# Design review: a minibinder for the Bacillales replication termination protein

Target, the replication termination protein: MSEQQSRGFLLKQRAFLKLYLLDIIAKQKGYGSQMLDDLRKEMKEFGYNPTHSEIYKTLHELYKEGIVTREKKIKGEPGVDFQEIVIYQLTDYGVEEAKLFKKQMKVELDRCVGLLNKALHDHYK

Starting binder: GLEELMRRLRSMKGPTKADIIRGLIEVLKMYEDGEISKEEAEKGMSFLIDFTIGTLNDDDLEFLIIALADKVENEYPDKDEMIREAERALAAQ

Structure prediction before any mutation:
């Protein structure tokens, strides 16, 4: 299936993930693997199970585009057990890009919902 | 097993790219042998990605680990080929 056909029909998985990941990062609720676990739990009822690779690819892209920073932090108590985690934060540029992306995504989501609703109305009620 | 590997890597001062690739090979071998489950292997791969970001910050290594994590997630049947891919990357060091 060509890229043009896919863009004309529904959302790409990575665009959907980007919407959720930017929100999690803006609210400072997420670490790499924790973001995956949180998304998997939330999406389970819809049968969507994002992979580690899709989350990390999306995060890497945001980093390379300058939308987020990423940095290693130590979580835990000295003398007990340390765990190193990666924390993501929006850059100043990233805050503005996230706002723009969110507006653009609303338009695309409305179109996708409209298309799916048409199929339901035409064929099932 | 996996906990010992993670502790060993965390204890290194200035791990090299080869050190991380050797850890990657260890995770894949434990997964192939059935010593660790798919879920445990996924956790090991996530650790290696985060460890790479937090130490070397090497894009090529990060993408290698992500690609192999994808194969673990999707239960790619040729586990030996996953190991050979990591071994080729090690040999290039």
């Amino acid at each position: 299936m060509s890229e043009q056909q896919s863009r004309g029909f529904l959302l790409k998985q990575r665009a959907f993930l980007k919407l959720y990941l930017l929100d999690i990062i803006a609210k400072q609720k997420g670490y790499g693997s924790q973001m995956l676990d949180d998304l998997r739990k939330e999406m389970k009822e819809f049968g969507y199970n994002p992979t580690h690779s899709e989350i990390y690819k999306t995060l890497h892209e945001l980093y390379k585009e300058g939308i987020v920073t990423r940095e290693k932090k130590i979580k835990g108590e000295p003398g007990v057990d340390f765990q190193e985690i990666v924390i993501y934060q929006l850059t100043d540029y990233g805050v503005e890009e996230a706002k723009l992306f969110k507006k653009q995504m609303k338009v695309e989501l409305d179109r996708c919902v409209g298309l799916l609703n048409k199929a339901l109305h035409d064929h099932y009620k | 097993g996996l906990e010992e590997l993670m502790r060993r890597l965390r204890s290194m001062k200035g791990p090299t790219k080869a050190d991380i690739i050797r850890g990657l090979i260890e995770v894949l071998k434990m997964y192939e042998d059935g010593e660790i489950s798919k879920e445990e292997a996924e956790k090991g791969m996530s650790f290696l990605i985060d460890f790479t970001i937090g130490t070397l910050n090497d894009d090529d290594l990060e993408f290698l680990i992500i690609a192999l994590a994808d194969k673990v997630e999707n239960e790619y049947p040729d586990k030996d080929e996953m190991i050979r891919e990591a071994e080729r990357a090690l040999a290039a060091q």

Every gain, loss or lack of change described here was estimated by computation rather than measured, as was every structure.

## Round 1: I66V

The substitution I66V underperformed in silico against the starting design, which remained the template. In binder helix 4, I66 had rested against target S53, Y56 and K57. Valine, one carbon shorter, kept no lasting contact, and the binder shifted, losing salt bridges to target K64 and R70. New contacts with target K72 and E84 apparently did not compensate.

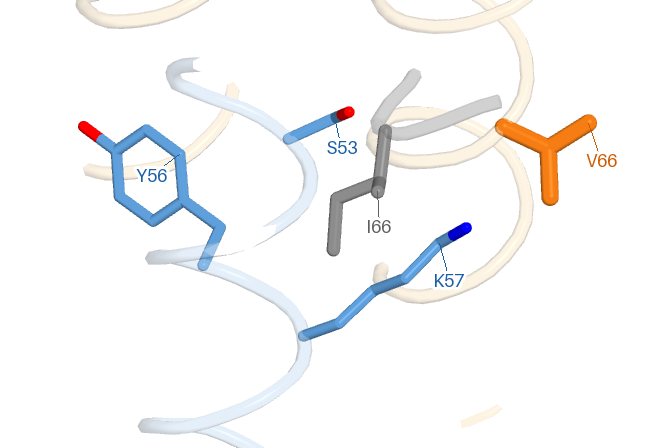
I66V, with the old side chain in gray, the new one in orange and target S53, Y56 and K57 in blue. The close-ups each come from a single predicted structure, whose polar contacts are dashed; the text goes by what most predictions agree on, which may be fewer bonds.

## Round 2: N57V

N57V gave a poorer predicted binder than the template. The binder's loop asparagine had hydrogen-bonded to target Y63 and R70. A valine side chain cannot make such bonds, and this one found no stable partner, which probably explains the decline.

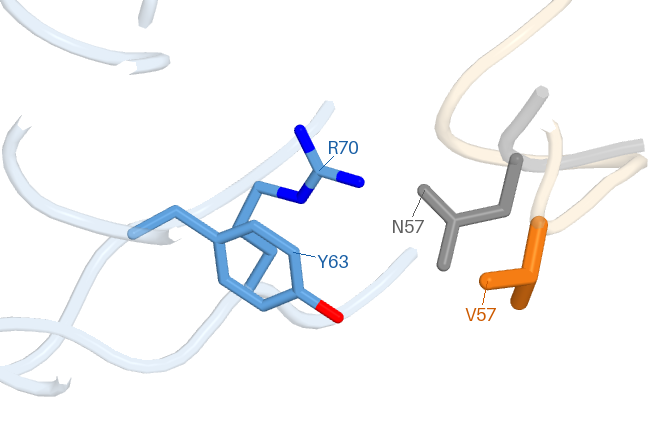
N57V beside target Y63 and R70.

## Round 3: D70A

D70A was superior by the score and became the template. The helix 4 aspartate had hydrogen-bonded to target S53, which alanine only grazed. Binder E73 took over bonding to S53, while giving up its packing against target H52. Removing one of two nearby carboxylates may have let the other settle more favorably.

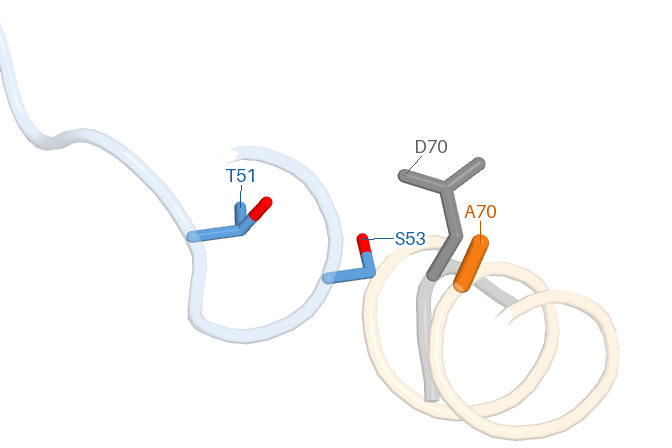
D70A with target T51 and S53.

## Round 4: N57F

The predicted effect of N57F was strongly negative. In place of the loop's hydrogen bonds to target Y63 and R70, the ring offered only a glancing contact with R70. Binder D59 and I66 also lost their packing against target H60 and S53, respectively. As with valine, a nonpolar group seemed unable to replace the amide.

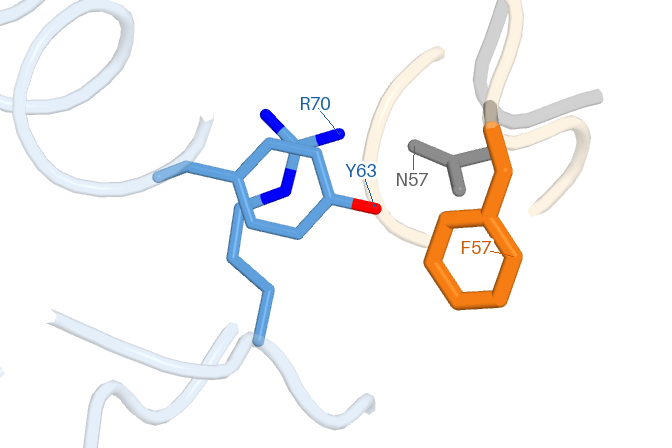
N57F near target Y63 and R70.

## Round 5: A70S

A70S was level with the template by the score, so alanine stayed. Both side chains merely brushed target S53, suggesting that a small, uncharged residue suffices at this helix 4 position and that a hydroxyl adds little.

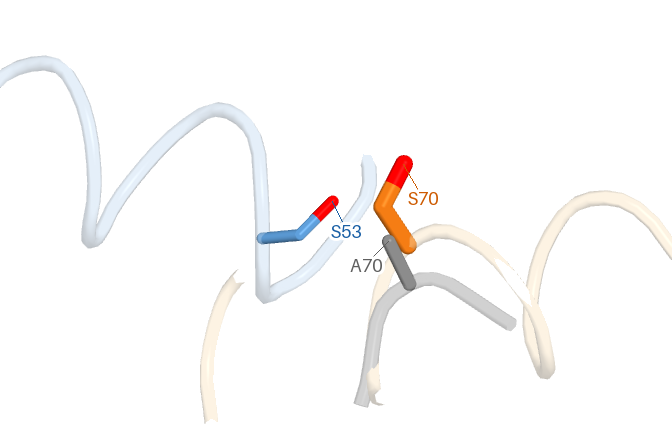
A70S next to target S53.

## Round 6: G54I

G54I outperformed the template in silico and was carried forward. Glycine in binder helix 3 had scarcely reached target K72, whereas isoleucine lay against the target's strand residues K72, E84, I85 and V86. The gain plausibly came from covering this surface, and replacing a flexible glycine may also have steadied the helix.

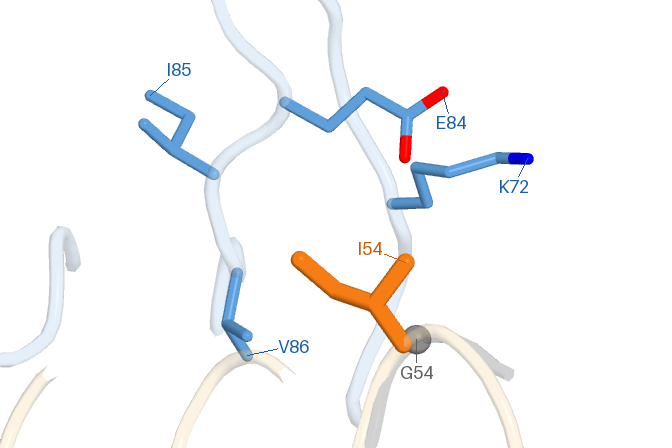
G54I with target K72, E84, I85 and V86.

## Round 7: E62N

E62N produced a far poorer predicted binder. The helix 4 glutamate had formed a salt bridge with target R70 while lying against and hydrogen-bonding to target H60. Shorter and uncharged, asparagine kept only a faint contact with R70. Binder D59 picked up a salt bridge to R70 but lost packing against target K64, apparently an inadequate exchange.

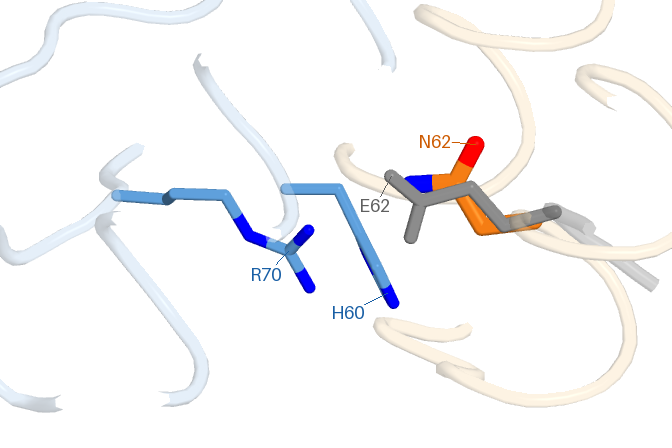
E62N alongside target H60 and R70.

## Round 8: I66L

With I66L, the design was inferior to the template by the score. Leucine met the same target residues as isoleucine, S53, Y56 and K57, so the contacts do not explain the result. Its different branching may fit that surface less closely.

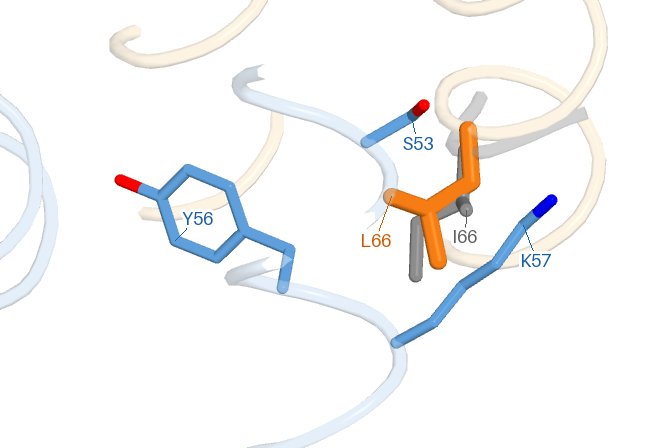
I66L with target S53, Y56 and K57.

## Round 9: E62H

E62H underperformed in silico by a wide margin. Histidine stayed against target H60 but made neither glutamate's hydrogen bond to it nor the salt bridge to target R70. Binder D50 also lost its hold on target Y56. Simply touching H60 seemed insufficient without the carboxylate.

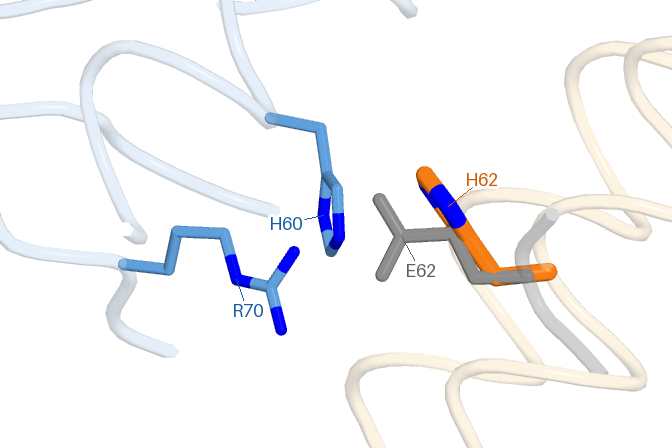
E62H near target H60 and R70.

## Round 10: D50F

D50F, in binder helix 3, had a negative predicted effect. Phenylalanine kept contact with target Y56 and V86 and reached G32, but gave up aspartate's hydrogen bond to Y56. Binder I54 also came away from target I85 and V86. These losses seemingly outweighed a new bond from binder S46 to target Y56 and new contacts from binder R10 to target F82 and E84.

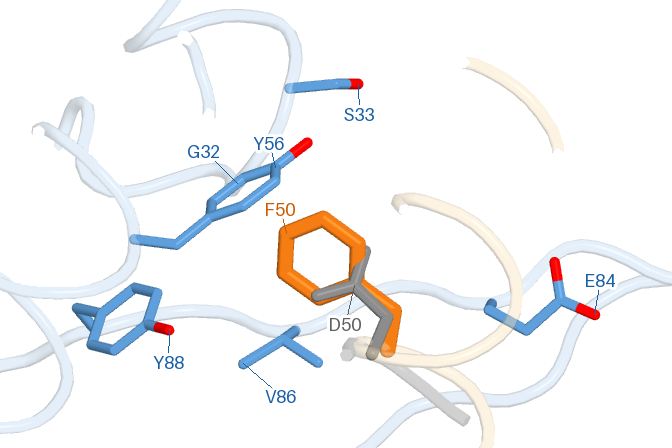
D50F among target residues including G32, Y56 and V86.

## Round 11: I66Y

By the score, I66Y was inferior to the template. Tyrosine retained target Y56 and K57 and hydrogen-bonded to target H60, but no longer met S53. Packing was also lost between binder D50 and target Y56, and between binder E73 and target S53, suggesting that the large ring disturbed its neighbors.

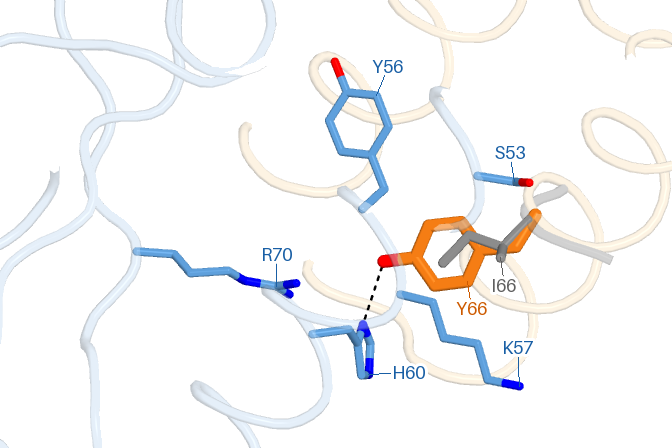
I66Y with target S53, Y56, K57, H60 and R70.

## Round 12: I66K

I66K made a much poorer predicted binder. Lysine held none of isoleucine's contacts with target S53, Y56 and K57. The binder moved, and its I54 left target E84, I85 and V86. A flexible, positively charged side chain probably suits this snug site badly, particularly beside target K57.

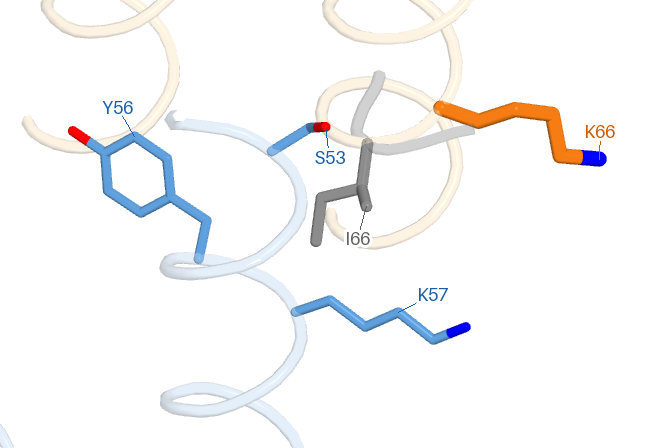
I66K beside target S53, Y56 and K57.

## Round 13: I54V

The predicted effect of I54V was neutral, and the template kept isoleucine. Valine still met target K72 and E84 but traded I85 and V86 for I74 and F82. Binder R10 and F47 gained contacts nearby, while binder N57 lost its bond to target Y63. Either branched side chain appeared able to cover this region.

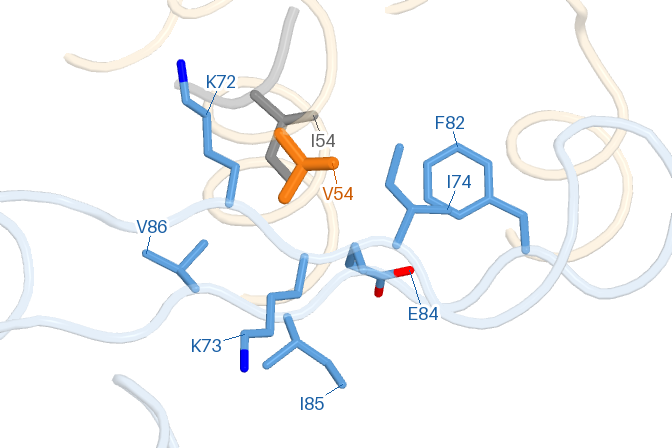
I54V among target residues including K72, I74, F82, E84, I85 and V86.

## Round 14: E73D

E73D performed about as well as the template in silico and was not adopted. From helix 4, aspartate preserved the hydrogen bonds to target T51 and S53, though not the one to the H52 backbone or the packing against S53. Some contacts elsewhere lapsed too, but the shorter carboxylate seemed to do the essential work.

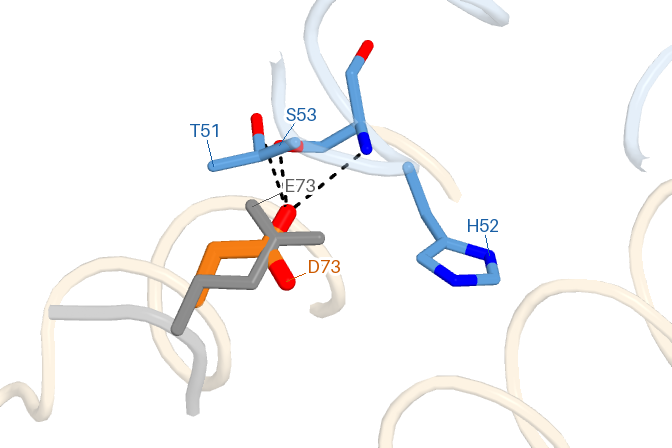
E73D with target T51, H52 and S53.

## Round 15: E62W

E62W was far inferior by the score. Tryptophan leaned against target Y56 and H60, without glutamate's hydrogen bond to H60 or salt bridge to target R70. Binder D50 and N57 lost their bonds to target Y56 and Y63, respectively. Added bulk apparently could not stand in for the charge pair.

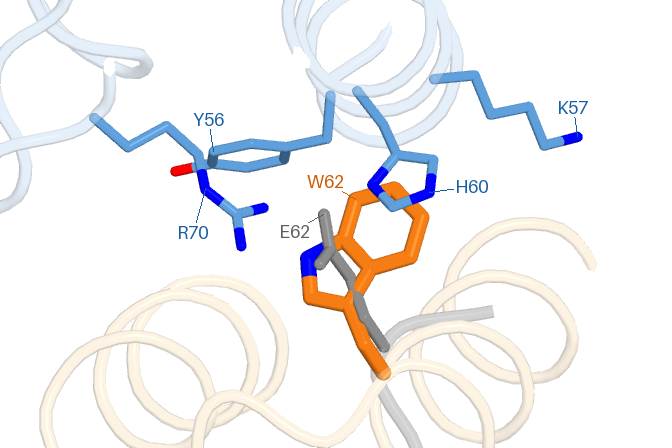
E62W near target Y56, K57, H60 and R70.

## Round 16: S46V

S46V had no appreciable predicted effect, leaving the template unchanged. The helix 3 serine had hydrogen-bonded to target H52 and touched target Y56, while valine sat against both. The added nonpolar contact may have offset the lost bond.

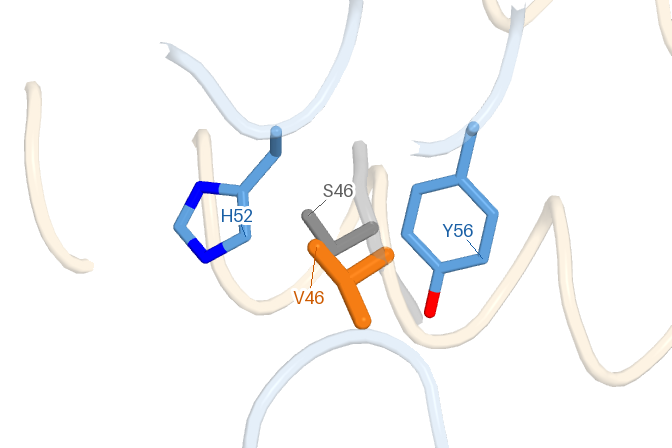
S46V beside target H52 and Y56.

## Round 17: F63L

F63L yielded a better predicted binder and became the template. Leucine in helix 4 lay against target H60, as phenylalanine had, and binder D59 lost its contact with that histidine. These contacts do not account for the gain, although the smaller side chain may be easier to accommodate.

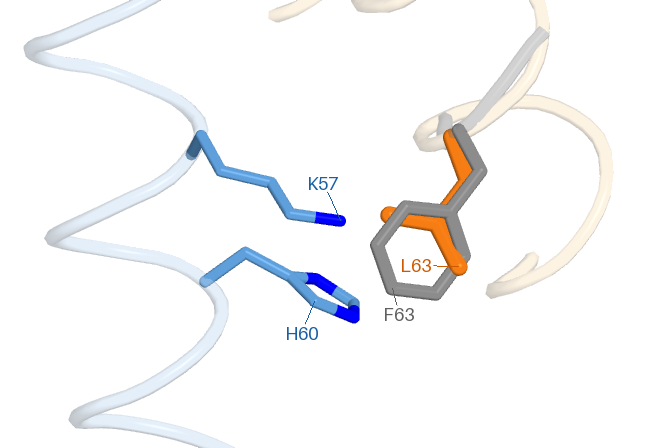
F63L with target K57 and H60.

## The resulting design

The best design combined G54I, F63L and D70A. It far outperformed the starting binder in silico, and its interface was predicted with confidence.

Final binder: GLEELMRRLRSMKGPTKADIIRGLIEVLKMYEDGEISKEEAEKGMSFLIDFTIITLNDDDLELLIIALAAKVENEYPDKDEMIREAERALAAQ

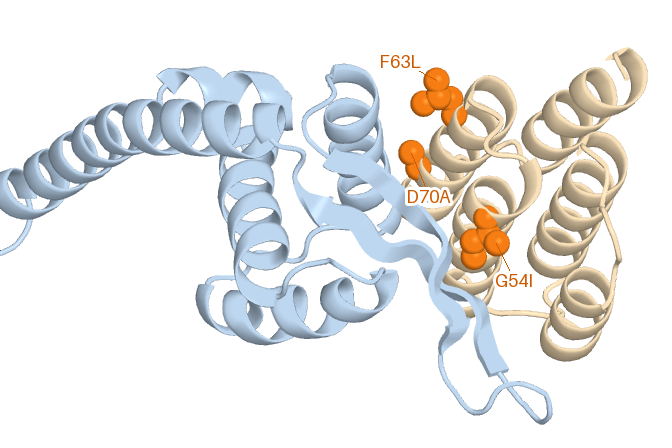
The final complex, with the target in pale blue, the binder in pale orange and the side chains that differ from the start as orange spheres.

## What the predictions favor

On binder helix 4, the predictions favor glutamate at 62, paired with target R70 and lying against H60. Asparagine, histidine and tryptophan were all very costly there. At 66, facing target S53, Y56 and K57, isoleucine was preferred to valine, leucine, tyrosine and especially lysine. Leucine suited 63 better than phenylalanine, a small neutral residue suited 70, and either acidic residue at 73 served target T51 and S53.

On helix 3 and the following loop, they favor isoleucine or valine at 54 against the target's strands, aspartate at 50 bonding to target Y56, and asparagine at 57 bonding to target Y63 and R70. Position 46 accepted serine or valine. Binder I49 and I53 also contributed packing but were never varied.

The main things to avoid are hydrophobic replacements for the polar side chains at binder positions 50, 57 and 62, and changes of shape or charge at 66. New contacts alone were a poor guide, since several variants gained some and still underperformed in silico.